# Shaping an antibody interface against a DUF5666 protein

The target was a DUF5666 domain-containing protein from unclassified Acidobacteriota: MLGEVVSVDPAGHTFTIKETVKGGEAKEVMFTFDEKGKVMVAGKPGRLEDLKAGDSVTVRYTEKDGNKVAQDLHVAKPAAAKAASK

The starting antibody Fv was: VH: EVQLVESGGGLVQPGGSLRLSCAASGFSFGANSFHWVRQAPGKGLEWVAKILLIFGYTYYADSVKGRFTISADTSKNTAYLQMNSLRAEDTAVYYCSRHVRLSPSKQERYWGQGTLVTVSS VL: DIQMTQSPSSLSASVGDRVTITCRASQDIGNYLAWYQQKPGKAPKLLIYSTSRLASGVPSRFSGSRSGTDFTLTISSLQPEDFATYYCQQYYSPSWVTFGQGTKVEIK

The two are predicted to dock like this:
Amino acid sequence: MLGEVVSVDPAGHTFTIKETVKGGEAKEVMFTFDEKGKVMVAGKPGRLEDLKAGDSVTVRYTEKDGNKVAQDLHVAKPAAAKAASK
Amino acid sequence: EVQLVESGGGLVQPGGSLRLSCAASGFSFGANSFHWVRQAPGKGLEWVAKILLIFGYTYYADSVKGRFTISADTSKNTAYLQMNSLRAEDTAVYYCSRHVRLSPSKQERYWGQGTLVTVSS
Amino acid sequence: DIQMTQSPSSLSASVGDRVTITCRASQDIGNYLAWYQQKPGKAPKLLIYSTSRLASGVPSRFSGSRSGTDFTLTISSLQPEDFATYYCQQYYSPSWVTFGQGTKVEIK
């Protein structure tokens, strides 16, 4: 699944993305992150807490007990996090 | 309505054991995690332990490792804290807390009322 | 491990005052900081998460901000119900959370 990071809760092991949908409205999708999974940031190993709102991500996931469980995260060049400038 | 209710607190001697329970209700789907947080009389908040329900992964503060065990029963929507080898410094109000997403973009943190554990000879 | 240092430990203020509480993290924690309010004999209540996002039902006189590893809770116009102890909390670490030691806001 390809999308943009909306929010992250590292201590709660969750994150939400806005899914990129062809010709459709973006939908927000929540994932539970398996800490044994892989996070790659610009081709280098990273962690869930390295995600920022606005980052473009590709998520490989499975379903378990009605939850989307993220197994792999690939962050394409992080979007600049907005400072509280406005 | 979301509620967390702690129970199992009381007076115990040093070296004794207690089991705390945190019963959750009003959640349509299991929370991502249950946390135990304690507060000694007149002191600040101290995180104790958490469990990730979906994986069963457990995490502990160094001050309680090897003595406390967190567990959960998902069929009862209840978390537990087994406290062994209790010490005077474990005297505190024990709160359970739950990190929950009410919607994909909205985080909430719910807290129970607390249960008092007193460790005294 | 991540240390959270709050200042001041206590303050005295009058209704209507602007109150500022600071919390410093011992390392970069991004925006993964929450603020809690606690009244005597009550459980903590979440005020702010993600540095500046208000939790449900929290009045707009509360705000949060960040400069590097320094985080600020501001109450723009103190109300009688705001006399309480305030805690910051990092949730950057997936393994555990850390609270600041607390700031007691008292009637002047």

All structures and binding effects described here were computed; none were measured.

## The contacts around target S7 to T14

The first variant combined H:L52Y, H:H99F, H:Q107A and L:P94I (H: and L: mark the heavy and light chains, each numbered sequentially; target residues have no prefix). It was predicted to bind less avidly than the reference, meaning the best design so far, here the starting Fv.

Originally, H:L52 lay against H13, H:H99 hydrogen-bonded to D9, and H:Q107 bonded to the V8 backbone. L:P94 touched E49 and bonded to H13 through its backbone. The variant could not be placed reliably on the target. Losing the polar groups at H:99 and H:107 may have hurt, but no mutation could be singled out.

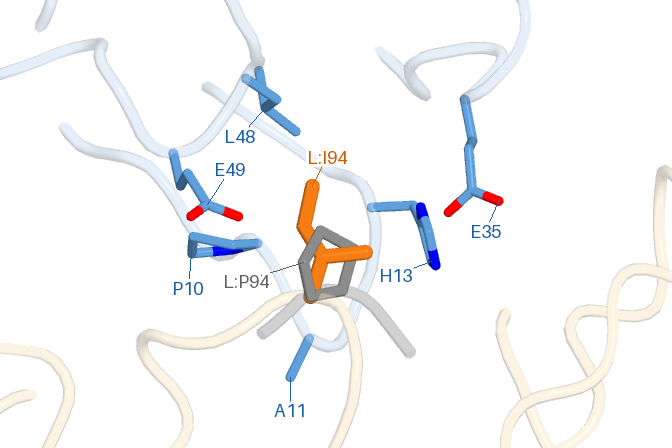
L:P94I near P10, H13 and E49, with the old side chain in gray, the new one in orange and target residues in blue. Each close-up shows one of several predicted models, with close polar atoms joined by dashes; some don't hold up in repeat predictions, and the text doesn't count them.

With H:K50Y and L:Y92Q, predicted affinity went down. H:K50 had hydrogen-bonded to H13 and the A11 backbone, while L:Y92 rested against E49. No dependable structure emerged, though a rigid tyrosine might struggle to reproduce the bonds of a flexible lysine.

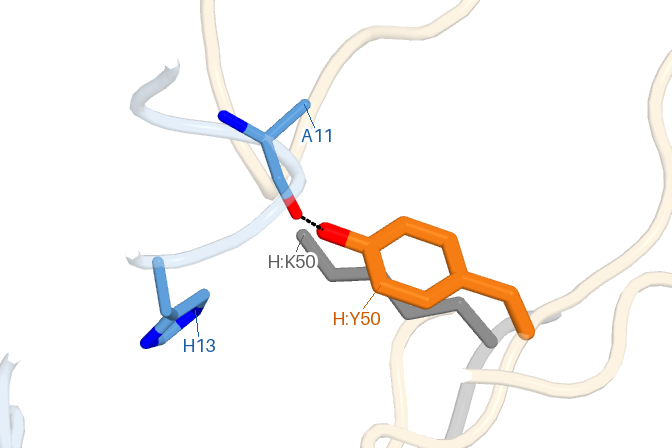
H:K50Y beside target A11 and H13.

The complex bearing H:R101L and L:Y91V was modelled as looser than the reference. H:R101 had bonded to S7 and T14 and leaned on M30; L:Y91 had covered D9 and P10, with a backbone bond to A11. Leucine cannot make arginine's side-chain hydrogen bonds, a possible cost, but the new binding geometry was uncertain.

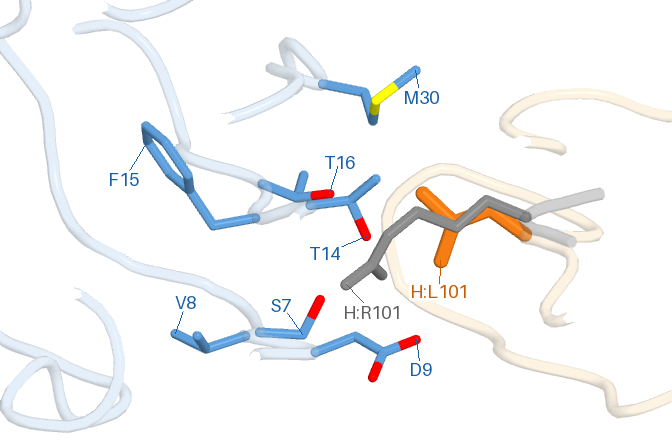
H:R101L among target S7, T14, T16 and M30.

When H:L52V, H:H99N, L:Y91V and L:P94V were made, the antibody was expected to bind about equally well. H:V52 still met H13, and H:N99 kept the hydrogen bond to D9, suggesting that asparagine could replace histidine as a donor. L:V91 touched A11 but gave up the tyrosine's other interactions, while L:V94 reached P10 and made backbone bonds to H13 and E49. Gains and losses may have cancelled. The starting Fv remained the reference.

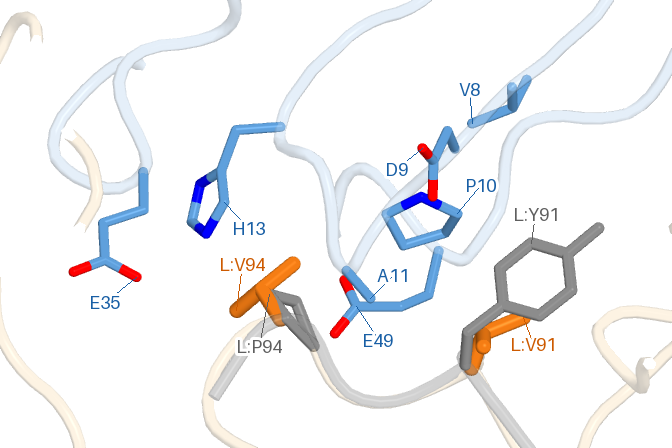
L:P94V and L:Y91V with target D9, P10, A11, H13 and E49.

## Along CDR-H1

The H:A31S and H:S33P mutations enhanced predicted affinity. H:A31 had lacked a steady partner, whereas serine grazed T32 and N67. At H:33, proline turned a glancing contact with G12 into real packing. Glycine leaves its backbone exposed, which plausibly suited proline's compact ring. Both mutations were carried forward.

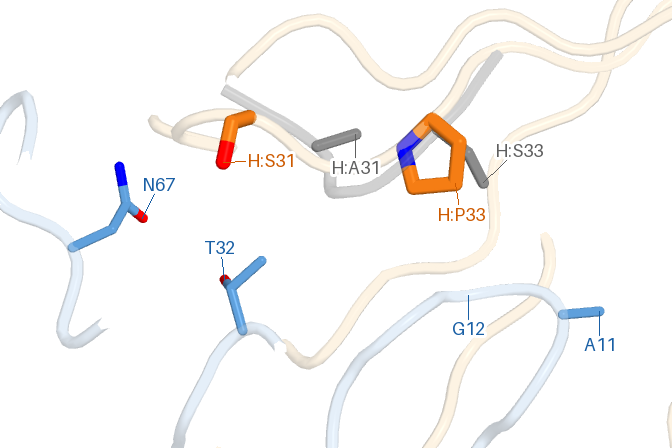
H:A31S and H:S33P near target G12, T32 and N67, with the old binder laid onto the new pose.

The H:N32Y and H:I54L variant was predicted to bind more avidly than this reference. Where H:N32 had only skimmed T14, tyrosine settled against T14 and M30. In CDR-H2, H:L54 preserved isoleucine's contacts with K64 and N67, including the backbone bond to K64, and added T32 and D65. Broader packing at either site could explain the gain, and the pair joined the reference.

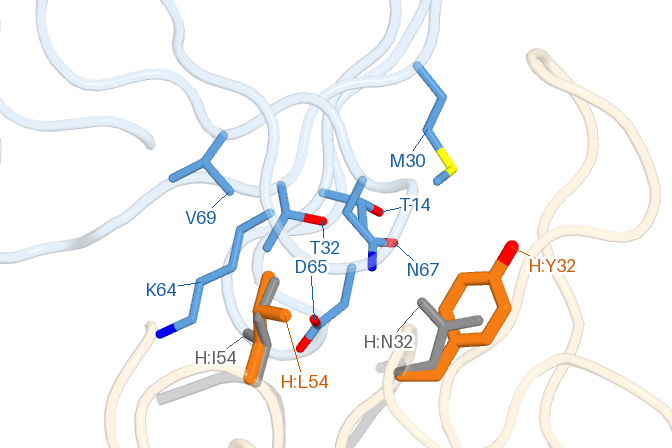
H:I54L and H:N32Y with target T14, M30, T32, K64 and N67.

## CDR-H2 and the light-chain loops

For H:F55H with L:Y32F, predicted affinity fell sharply. H:F55 had spread across T32, F33, D34 and V69. L:Y32 had lain against V8, P10 and E49 and hydrogen-bonded to the L51 backbone. Without a trustworthy pose, both the missing tyrosine hydroxyl and the more polar ring near V69 remained suspects.

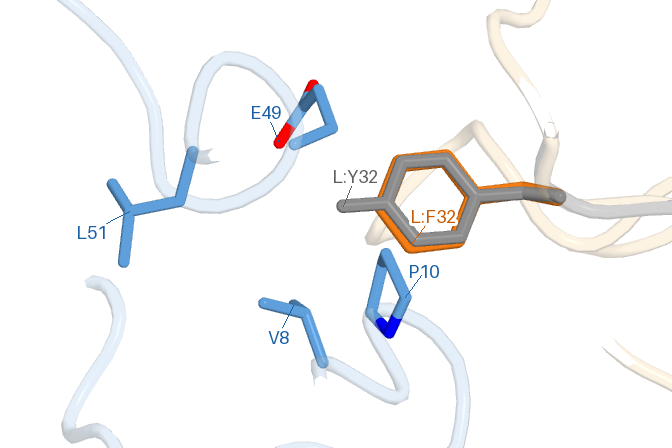
L:Y32F near target V8, P10, E49 and L51, with the variant laid onto the earlier design's pose.

The complex carrying H:F55L and L:P94Y was modelled as tighter, and it became the reference. H:L55 retained only D34 and V69 from phenylalanine's footprint. L:Y94 kept the backbone bond to H13 and traded proline's E49 contact for packing against P10, H13 and E35. H:K50 and H:Y59 also gained packing with H13, as did H:Y57 with D34. A snugger enclosure of H13 may have outweighed the contacts lost at H:55.

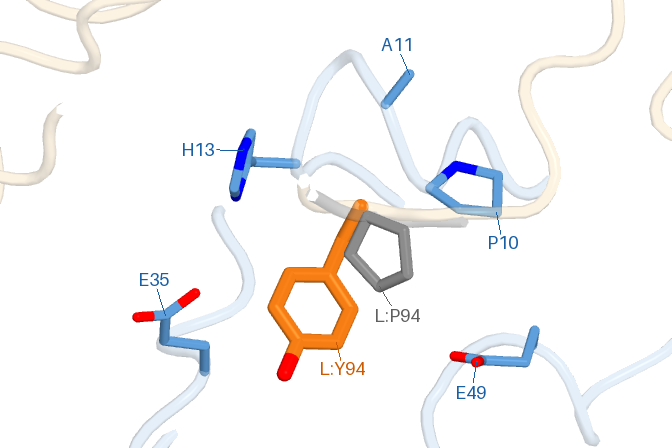
L:P94Y beside target P10, H13, E35 and E49.

Given H:P33Y and L:Y32L, the antibody was expected to bind far worse. H:Y33 touched G12 as proline had, but neighbouring H:S31 lost a hydrogen bond to N67, and H:Y32 lost T14 and M30. L:L32 kept only P10, giving up V8, E49 and the L51 backbone bond. The bulky ring may have displaced CDR-H1 while leucine left its own site underfilled. New interactions from L:Y94 to H13, E35 and L48 apparently could not compensate.

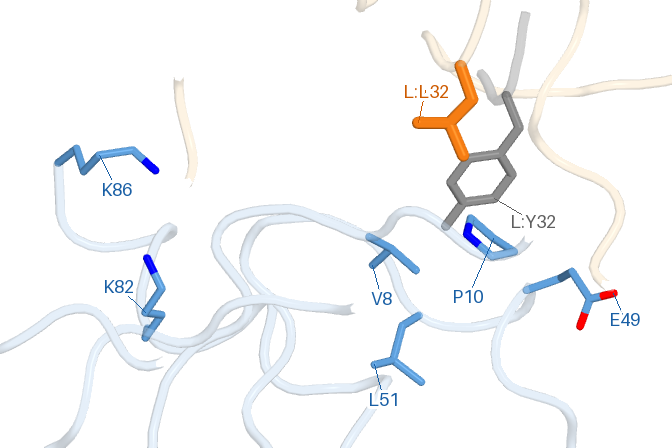
L:Y32L with target V8, P10, E49 and L51.

The H:L54Y and L:S93L mutations greatly reduced predicted affinity. H:L54 had nestled among T32, K64, D65 and N67, whereas L:S93 had just brushed P10 and A11. Either larger side chain might have crowded its site, but the modelled complex was too uncertain to tell.

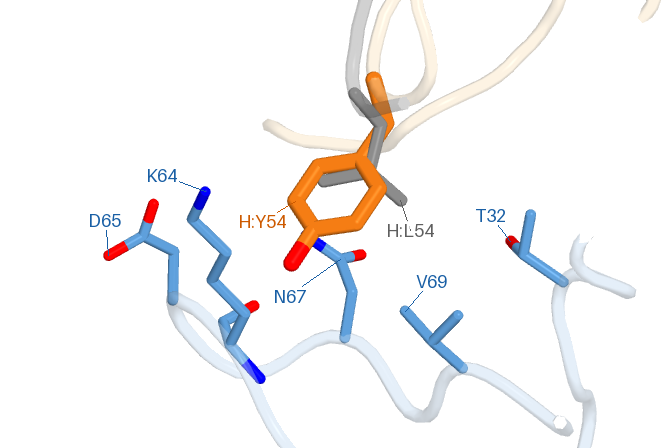
H:L54Y among target T32, K64, D65 and N67.

The H:K50L and L:G30W variant was predicted to bind far less avidly than the reference, and it had no convincing placement. L:G30 had made no lasting contact, while H:K50 had bonded to A11 and H13. Together with the H:K50Y variant, this suggested that lysine's amino group mattered, although lysine was never changed alone.

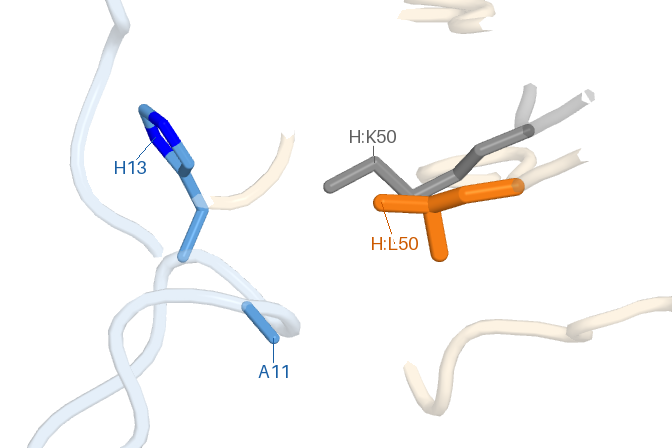
H:K50L beside target A11 and H13.

## CDR-H3 and the rim of the interface

With H:R101Q, H:P104A, L:S93N and L:W96Y, predicted affinity went up. H:R101 had been bonding to S7, T14 and T16; glutamine kept the S7 bond and rested against T16 and M30. H:A104 preserved proline's E28 contact and backbone bond to T16, adding V6 packing and a backbone bond to S7. Replacing proline frees a backbone NH and relaxes the loop, which may have helped it fit this target strand. L:N93 remained a marginal contact, and neither residue at L:96 steadily engaged the target. All four mutations were kept.

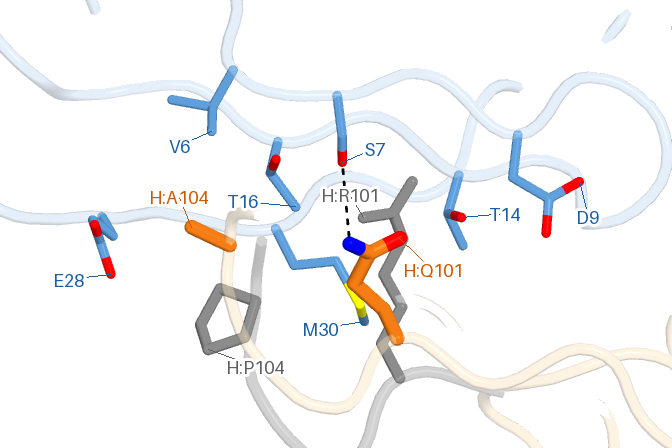
H:R101Q and H:P104A with target V6, S7, T16, E28 and M30.

The complex bearing H:F34I and H:H99F was modelled as looser than the updated reference. Neither residue at H:34 had a steady target partner. H:F99 still touched A11 and G12 but lost histidine's hydrogen bond and packing with D9, probably because its nonpolar ring offered the carboxylate no donor.

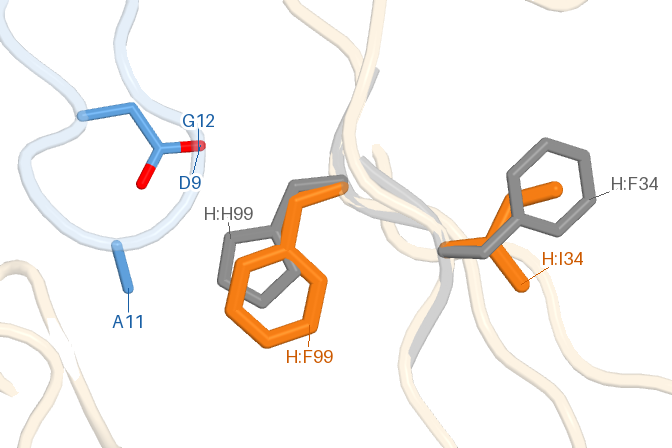
H:H99F and H:F34I with target D9, A11 and G12.

When H:H99F was paired with H:S105Y, the antibody was expected to bind worse. H:Y105 firmed up serine's faint contact with V6, but H:F99 kept only A11, and L:Y91 also lost its packing with D9. Every variant containing H:H99F had fared worse, while the one containing H:H99N held level, pointing to the value of the D9 hydrogen bond.

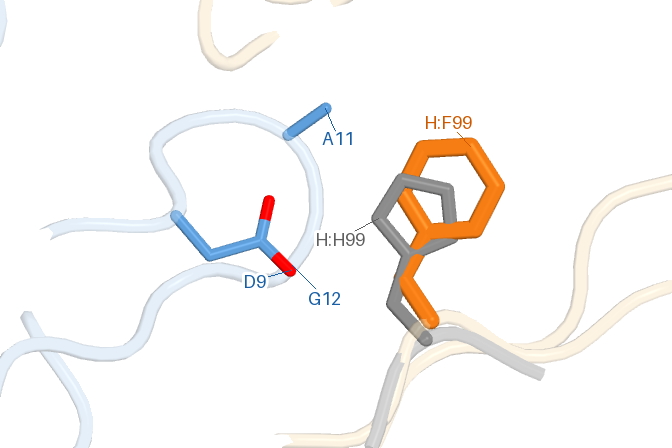
H:H99F beside target D9, A11 and G12.

The H:S28T and L:G30S mutations were roughly neutral for predicted affinity. H:28 had no persistent contact before or after, and L:S30 gained only a light touch on K52. Both sites seemed too peripheral for such small changes to matter, and the reference stayed as it was.

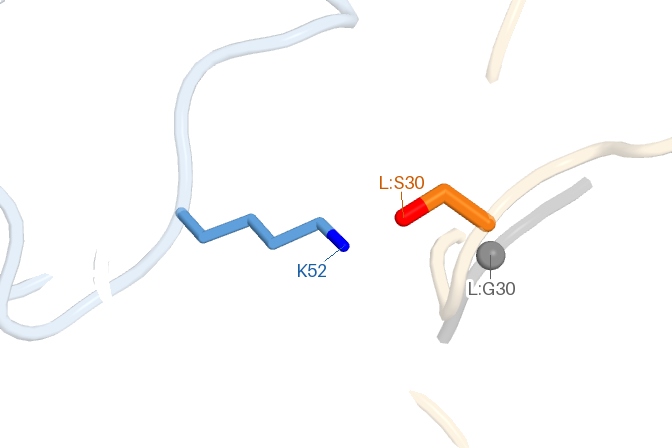
L:G30S near target K52.

## The whole interface

The best design carried H:A31S, H:N32Y, H:S33P, H:I54L, H:F55L, H:R101Q, H:P104A, L:S93N, L:P94Y and L:W96Y. It was predicted to bind far better than the starting Fv, with moderate confidence in the modelled interface.

Its sequence was: VH: EVQLVESGGGLVQPGGSLRLSCAASGFSFGSYPFHWVRQAPGKGLEWVAKILLLLGYTYYADSVKGRFTISADTSKNTAYLQMNSLRAEDTAVYYCSRHVQLSASKQERYWGQGTLVTVSS VL: DIQMTQSPSSLSASVGDRVTITCRASQDIGNYLAWYQQKPGKAPKLLIYSTSRLASGVPSRFSGSRSGTDFTLTISSLQPEDFATYYCQQYYNYSYVTFGQGTKVEIK

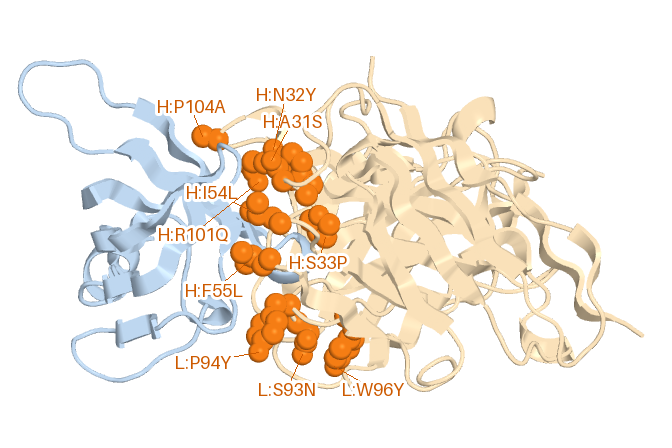
The final complex, with the target in pale blue, the binder in pale orange and side chains that differ from the start as orange spheres.

Because mutations came in groups, preferences at single positions remained inferences. Around target D9 to H13, the predictions favored polar partners: lysine at H:50 for A11 and H13, and a donor such as histidine or asparagine at H:99 for D9. H:R109 added a salt bridge to D9, and H:Q107 bonded to the V8 backbone. Tyrosines surrounded this centre, with L:Y32 covering V8 and P10 and bonding to L51, L:Y94 flanking H13, and H:Y57 and H:Y59 bonding to D34 and E35.

Elsewhere, the predictions favored a close fit: serine at H:31 by N67, tyrosine at H:32 over T14 and M30, proline at H:33 against G12, and leucines at H:54 and H:55. Glutamine at H:101 and alanine at H:104 suited the strands carrying S7 and T16. The changes to avoid were those that stripped hydrogen-bonding groups from H:50, H:99 or L:32, or put bulky aromatic rings at H:33, H:50 or H:54.